Mutations at the interface of a minibinder and a Streptomyces methyltransferase

An alanine set between two aspartates on a short helix marks the binding site on the target, an S-adenosylmethionine-dependent methyltransferase from Streptomyces. All structures and binding changes described here are computational predictions, with no laboratory measurement behind them.

Target sequence: MLLEPPETHEGQDVFDDEFIQVPVIARVVGGHKGRRDDYKGDVESIIRVAPSIPVSALQGIEAFSHVEVTWHFSLGSDADIELEPRSPRDNPDWPATGGLAHRNHRRPARIATSFPRLLRVEGRDLHVVDLDADDGTPVIDLAPVFGEMLPRGPMHQPEWPTDMLRNYWKSAKDRPHP

Starting binder, 64 residues: GNLIFYSMDKQKEVEIPGDTEEERLENYLRYWRRQAKKAGTKFTEGKERRVIRAFRMKEAKRRQ

Computed backbone of the complex, before any changes:
Amino acid sequence: MLLEPPETHEGQDVFDDEFIQVPVIARVVGGHKGRRDDYKGDVESIIRVAPSIPVSALQGIEAFSHVEVTWHFSLGSDADIELEPRSPRDNPDWPATGGLAHRNHRRPARIATSFPRLLRVEGRDLHVVDLDADDGTPVIDLAPVFGEMLPRGPMHQPEWPTDMLRNYWKSAKDRPHP
Amino acid sequence: GNLIFYSMDKQKEVEIPGDTEEERLENYLRYWRRQAKKAGTKFTEGKERRVIRAFRMKEAKRRQ
């Protein structure tokens, strides 16, 4: 009986050959001004929705305490994408980890997701705290956080993200000098 | 003119050296091969394709 190996590379071809186009629906105004790894907490910024989106698209969002924000790492390029195992923050004390298991700018689509607290809505401006995207960052999606859409069931993770992120949400005002 | 790429260490754009598109591509690939060596990662065929794709995007913007 002759066995043919399965086709194993079609997904690789899709990644290199098929792209979708998504709109920039908002931009981040204020907040962080550069590449920093830690002390991101308690920083206020604005999500300014594009003028082509009607203000009525935001109706009702102010009733939610948090918003889910999908944003694009605007600095860098597709050359930064790293799918092969790499140590988090290039720290050799942490295990080399595949690109899809990192939450950084080297991911295939170069997007991140944040869940800042919504302070208030003024026209097209959502005032938030703890959005860890820099000033000028393009936002491709914005949604209220529903409790039912959070991860269901018990969660666990390895030690390295807990170790790496121990100072991540500490207040920016408490950051040590360089 | 040169093509812009970001310096991650200095958080600013730097031009890709080279008088021709071919020279700029060669220098861009050399730079990213060095970055992979520093990071201890393999410079795979897929990585090379993504670097070339990024170069082509930068060249298209330069021509605008």
């Amino acid at each position: 009986m002759l066995l043919e190996p399965p086709e194993t590379h079609e997904g690789q071809d899709v990644f290199d050959d098929e792209f979708i186009q998504v709109p920039v629906i908002a931009r981040v105004v204020g907040g962080h001004k550069g590449r920093r790894d830690d002390y991101k907490g308690d920083v206020e910024s604005i999500i300014r929705v594009a003028p082509s989106i009607p203000v009525s698209a935001l109706q009702g969002i102010e009733a939610f305490s948090h918003v889910e924000v999908t944003w694009h790492f605007s600095l860098g390029s597709d050359a930064d994408i790293e799918l092969e195992p790499r140590s988090p923050r290039d720290n050799p004390d942490w295990p080399a980890t595949g690109g899809l298991a990192h939450r950084n700018h080297r991911r295939p689509a170069r997007i991140a997701t944040s869940f800042p607290r919504l302070l208030r809505v003024e026209g097209r401006d959502l005032h938030v705290v703890d959005l860890d995207a820099d000033d000028g960052t393009p936002v491709i999606d914005l949604a209220p956080v529903f409790g039912e859409m959070l991860p269901r069931g018990p969660m666990h993770q390895p030690e390295w993200p807990t170790d790496m992120l121990r100072n991540y949400w500490k207040s920016a005002k408490d950051r040590p000098h360089p | 003119g040169n093509l812009i790429f970001y310096s991650m260490d200095k958080q600013k754009e730097v031009e890709i050296p080279g008088d021709t598109e071919e020279e700029r591509l060669e220098n861009y690939l050399r730079y990213w091969r060095r970055q992979a060596k520093k990071a201890g990662t393999k410079f795979t065929e897929g990585k090379e394709r993504r670097v070339i794709r990024a170069f082509r995007m930068k060249e298209a913007k330069r021509r605008q």

That alanine, target A79, is surrounded by binder Y28 and W32 from helix 1 and V51 and A54 from helix 2, while binder K47 hydrogen bonds to the backbone of target A79 and I81. Binder R49, R50 and R53 face acidic and nonpolar groups nearby. Binder A39 and T41 meet the target loop carrying E82 and R86, and binder Y6, M8 and Q11 rest against target L75, H105 and R35, respectively.

Q11W+W32Y is predicted to be about equivalent to the parent sequence, here the starting binder. On strand 2, W11 keeps the contact with target R35 and adds G76, while the smaller Y32 holds target A79 but loses D80. The pose shifts, and binder R53 loses its salt bridge to target D16. Gains and losses may cancel, and neither mutation is kept.

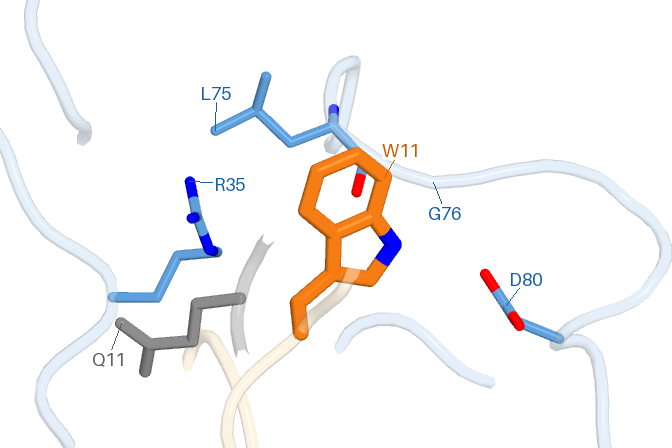
Q11W near target R35, L75, G76 and D80, with the old binder laid onto the new pose, the old side chain gray, the new one orange and target residues blue. Only one of the repeated predictions is pictured each time, with dashes for its possible hydrogen bonds; only those that persist from model to model count as bonds in the text.

Against the target, the Q11K+R49A form is predicted to perform better than the parent sequence. K11 only grazes target R35 and D37, and A49 gives up a salt bridge to target D16, as does binder R53. The gain may instead come from a shifted pose, in which binder M8 reaches target G76 and binder D9 pairs with target R86 and R106. Both mutations are carried forward.

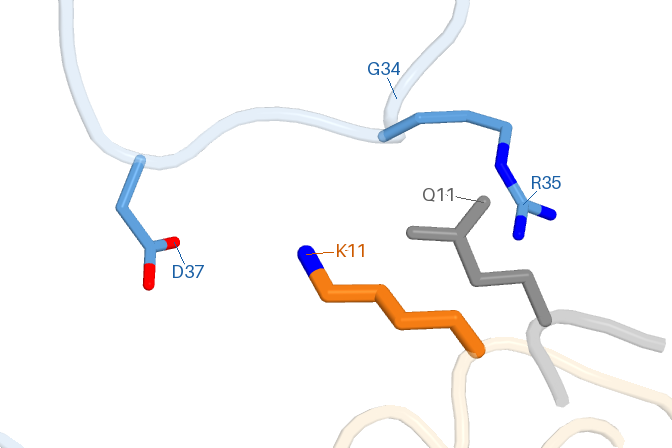
Q11K beside target G34, R35 and D37.

Introduced into the binder, Y6F+E45I+R53F severely compromises predicted affinity. In the parent sequence, Y6 on strand 1 lies against target L75, while on helix 2 E45 brushes target D13 and R53 forms a salt bridge with target D78. The mutant cannot be placed reliably, so the loss of that charge pair is only a possible cause.

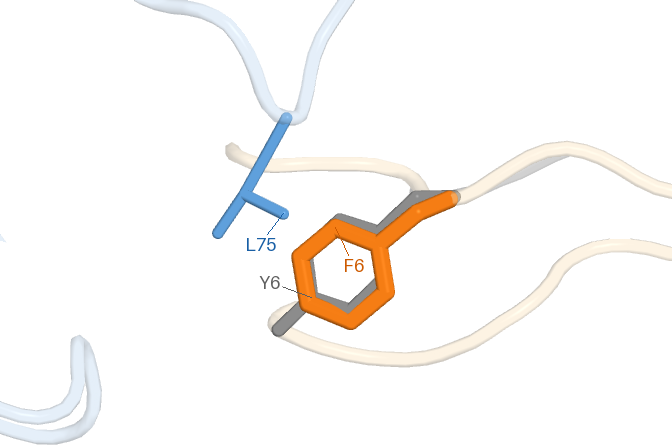
Y6F beside target L75, with the mutant laid onto the earlier design's pose.

A39M+A54S is computed to bind more weakly than the parent sequence. M39 still rests on target R86, and S54 trades packing against target D78 for a hydrogen bond to S77. Despite gains elsewhere, binder D9 and T41 lose their contacts with target R86, and binder Y28 leaves target A79. The added bulk or polarity may disturb a close fit.

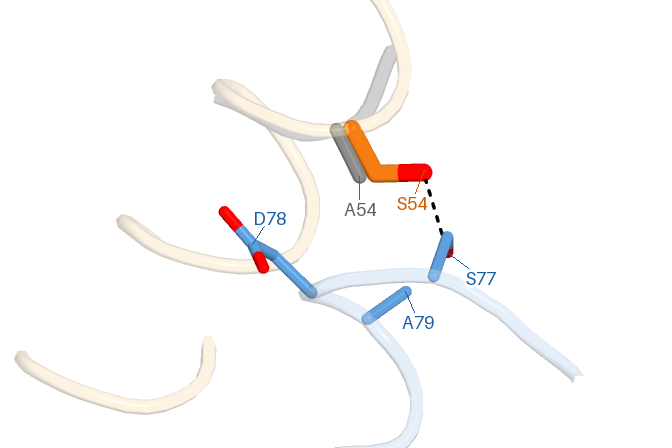
A54S beside target S77, D78 and A79.

The K12R+K42P form outperforms the parent sequence in predicted binding. Binder position 12 makes no lasting target contact with either side chain. In the loop between the helices, P42 settles against target E84, which lysine hardly reaches. Proline may also stiffen this loop, although its effect is not isolated. Binder D9 loses its salt bridge to target R86 and approaches the like charge of D80. This mutant becomes the parent sequence.

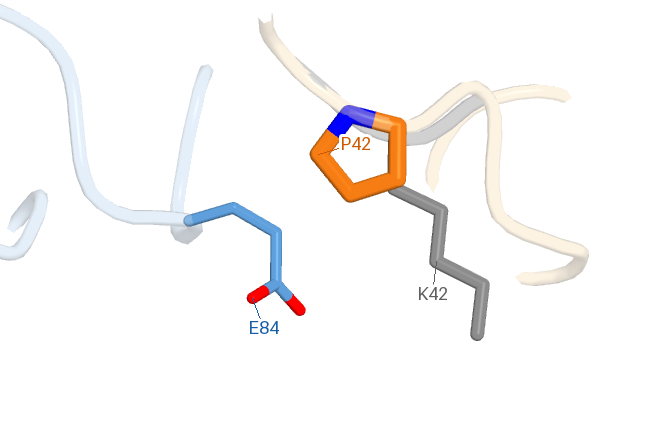
K42P beside target E84.

With A39D+K58R in the binder, modelled affinity is compromised. D39 turns simple packing on target R86 into a salt bridge, but also sits near target D90, where repulsion may offset the attraction. On helix 2, R58 skims target L75, G76 and S77, where lysine skims only S77. Binder M8 also loses target D80, and new polar contacts from binder D9 and K47 apparently do not compensate.

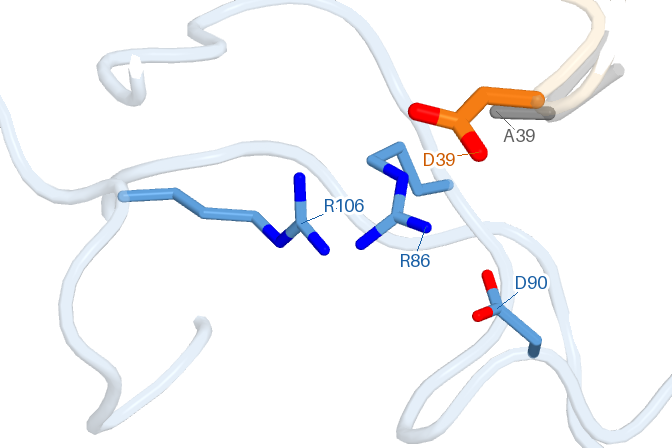
A39D among target R86, D90 and R106.

Compared with the parent sequence, R50V+K58H has weaker predicted binding. The long R50 side chain lies along target D78, I81 and L83, whereas valine reaches only I81. H58 remains as marginal to target S77 as lysine, so lost reach at position 50 is the likelier cause. Binder W32 also parts from target D80, and binder A39 from target R86.

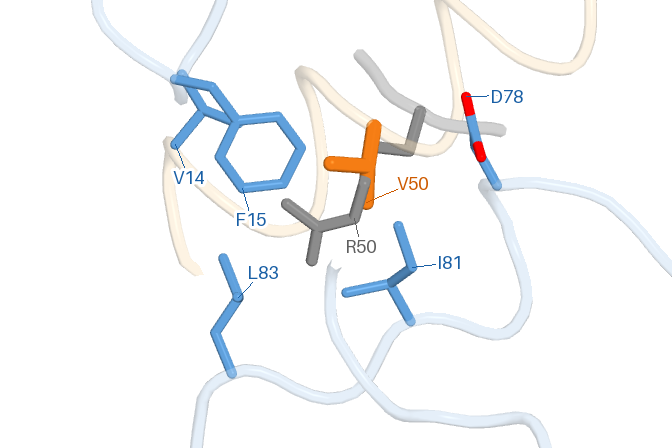
R50V near target F15, D78, I81 and L83.

Against the target, the R50L+A54F form is predicted to perform far worse than the parent sequence. No dependable pose emerges. Because binder A54 sits directly against target D78 and A79, a phenyl ring plausibly has no room, while leucine lacks the length and charge that R50 offers target D78, I81 and L83.

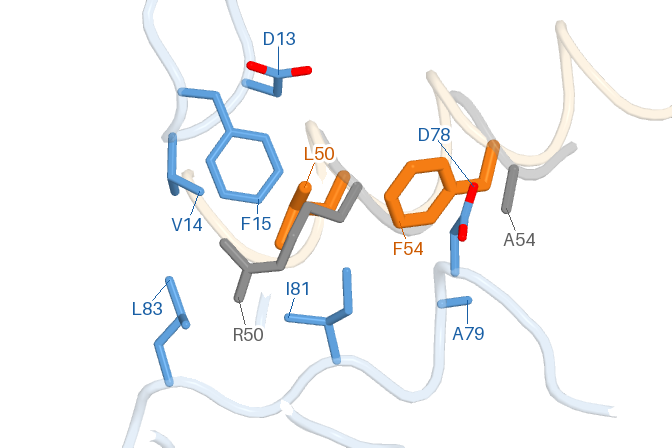
R50L+A54F near target F15, D78, A79, I81 and L83.

Introducing A39Y+T41Q greatly reduces expected affinity. Y39 spreads from target R86 onto D90. In the adjoining binder loop, Q41 abandons threonine's hydrogen bond to target E82 and its packing on E82 and R86, bonding instead to the P85 backbone. The binder shifts toward target D13, and its Y6 and M8 come away from target L75, suggesting that larger residues here unseat other parts of the interface.

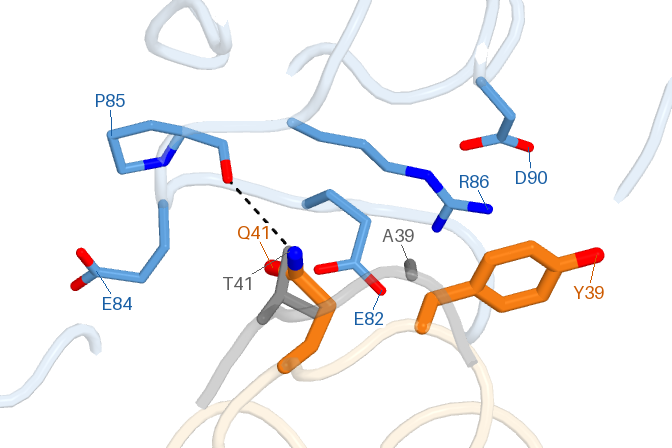
A39Y+T41Q near target E82, P85, R86 and D90.

K10E+A49R+K58L is predicted to bind more strongly than the parent sequence. R49 restores the salt bridge to target D16 that alanine cannot make. Loop position 10 stays clear of the target, L58 drops a faint contact with target S77, and binder W32 loses target D80. The restored charge pair is the most visible explanation, but the other mutations may contribute, perhaps through overall charge or helix stability. All three are carried forward.

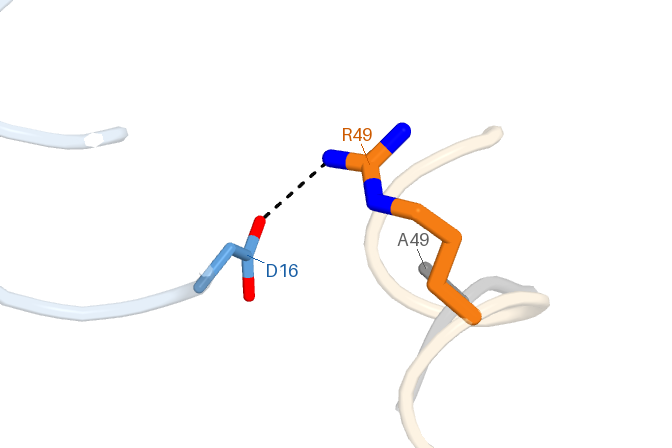
A49R beside target D16.

The M8L+R50K form performs on a par with the parent sequence in modelled binding. In the loop between the strands, L8 retains target L75, G76 and H105 but not D80. K50 retains target D78 and I81 but not F15 or L83. Preserving a nonpolar residue and a long cation appears sufficient, though the mutant is not adopted.

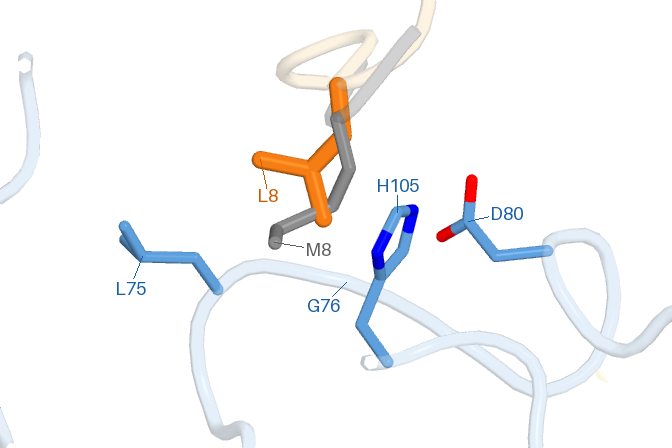
M8L among target L75, G76, D80 and H105.

Introduced into the binder, M8E+D9L+V51I gives a much lower predicted affinity. E8 gains a salt bridge to target R35 but loses G76 and D80, and L9 forfeits the salt bridge to target R106. I51 stays on target A79, yet binder K47 loses its hydrogen bond to that residue's backbone, and binder A39 and T41 leave target R86. These losses seem to outweigh new salt bridges from binder K47 and R50.

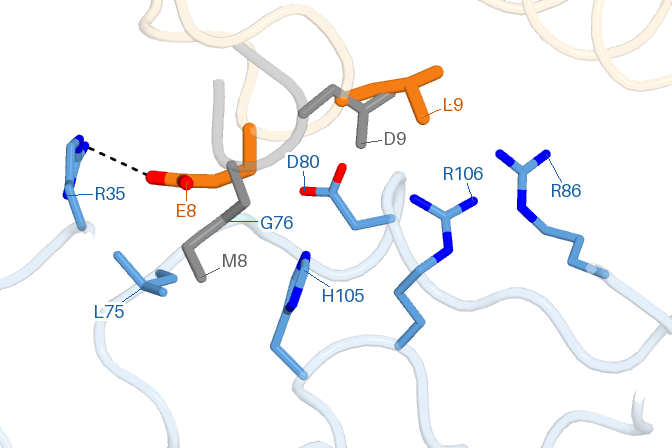
M8E+D9L near target R35, L75, D80, H105 and R106.

R50K+A54M is computed to bind far more weakly than the parent sequence. K50 keeps only target I81, and M54 lies against target S77 and A79, so neither position now covers target D78. Since R50K is tolerated alongside M8L, the bulk of M54 is the more probable cause.

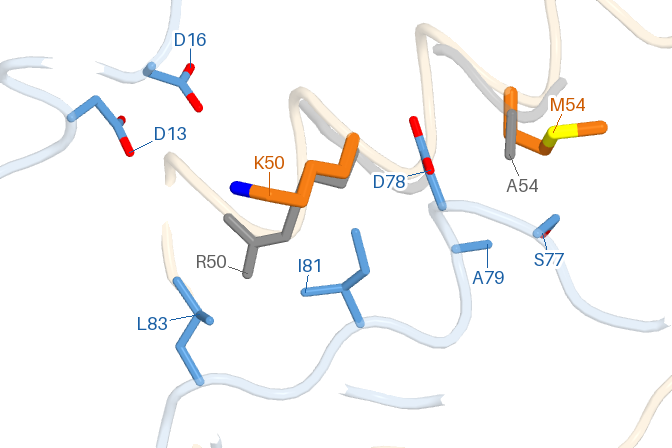
R50K+A54M near target S77, D78, A79, I81 and L83.

Against the target, the A39Y+A54K form is expected to perform much worse than the parent sequence. Y39 again spans target R86 and D90, and K54 exchanges target D78 for S77 without forming a salt bridge. Binder D9 and R49 gain salt bridges to target R86 and D17, respectively. Contacts alone do not explain so large a drop, but crowding at either former alanine could.

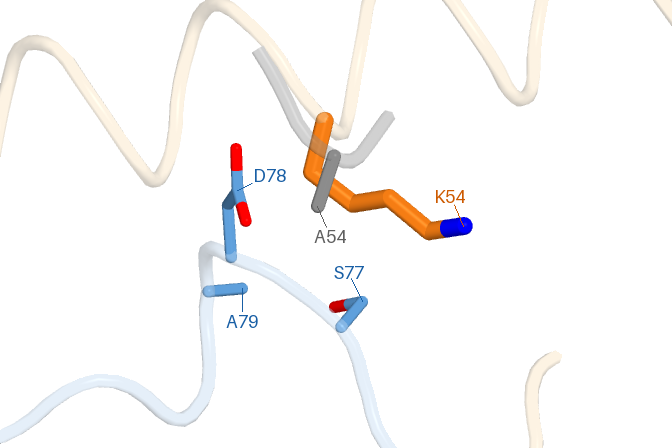
A54K beside target S77, D78 and A79.

With Y6V+P42K introduced, predicted affinity is reduced. Tyrosine covers target R35 and L75, whereas the short V6 scarcely reaches L75, and K42 loses proline's contact with target E84. Both mutations remove packing, so either may be responsible.

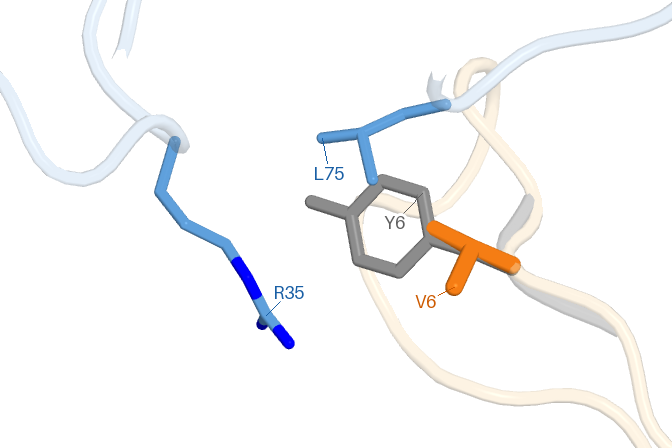
Y6V beside target R35 and L75.

Relative to the parent sequence, W32R+V51Y has far weaker modelled binding. Both original side chains enclose target A79, and the mutant has no trustworthy placement. A charged group and a bulky phenol probably suit that small methyl group poorly.

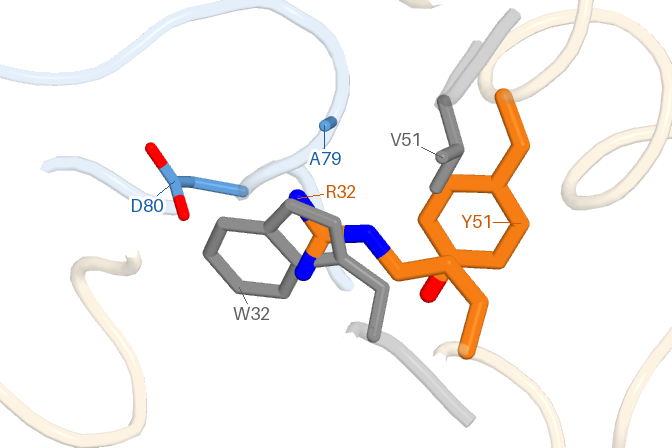
W32R+V51Y near target A79 and D80.

The Y6W+K11R form is predicted to perform about as well as the parent sequence. W6 leaves target R35 and only brushes L75. R11 preserves the salt bridge that K11 by now makes with target D37, but brings its charge close to target R35. The contacts look poorer than the outcome suggests, and neither mutation is kept.

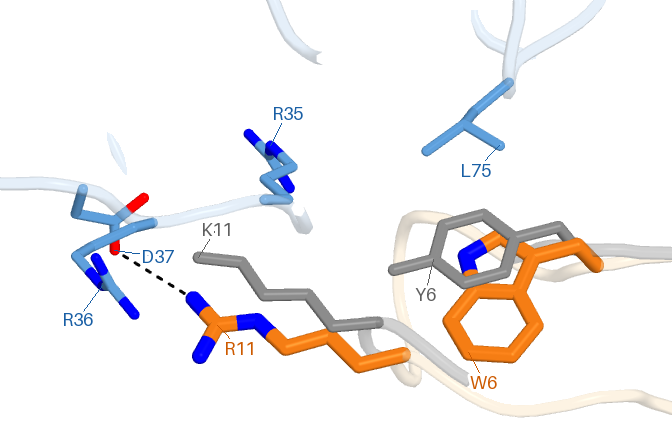
Y6W+K11R near target R35, R36, D37 and L75.

The best design carries K10E+Q11K+K12R+K42P+K58L, with position 49 back to arginine. It has a confidently modelled interface and is predicted to bind far better than the starting binder.

Final sequence: GNLIFYSMDEKREVEIPGDTEEERLENYLRYWRRQAKKAGTPFTEGKERRVIRAFRMLEAKRRQ

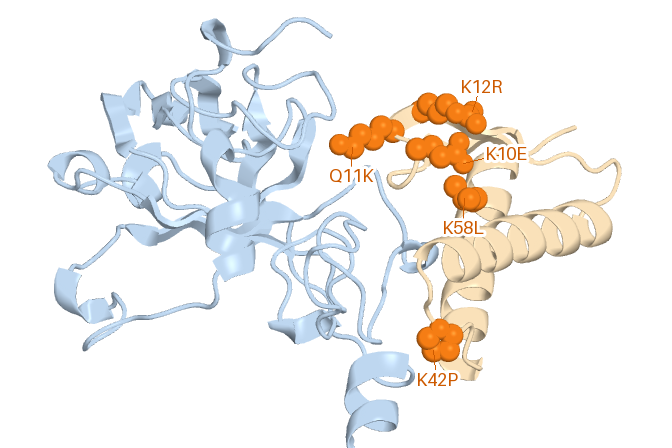
The whole final complex, with the target pale blue, the binder pale orange and side chains that differ from the start shown as orange spheres.

The predictions favor a close nonpolar fit around target A79, supplied by binder W32, V51 and a small A54, with K47 bonding to the target backbone. They favor a long cationic side chain at binder position 50, and arginines at 49 and 53 facing target D16 and D78, although position 49 can do without one. Along the target loop from E82 to R86, the preferred binder residues are a small A39, a hydrogen-bonding T41 and P42. On the strands and their connecting loop, the preference is for an aromatic residue at 6 and a nonpolar one at 8 over target L75, aspartate at 9 toward target R106, and a cation at 11 toward target D37. Because every mutant combines changes, these assignments remain inferences. The predictions disfavor mutants that enlarge A39 or A54, put a shorter nonpolar residue at 50, or bring charge and bulk against target A79, even when new salt bridges appear.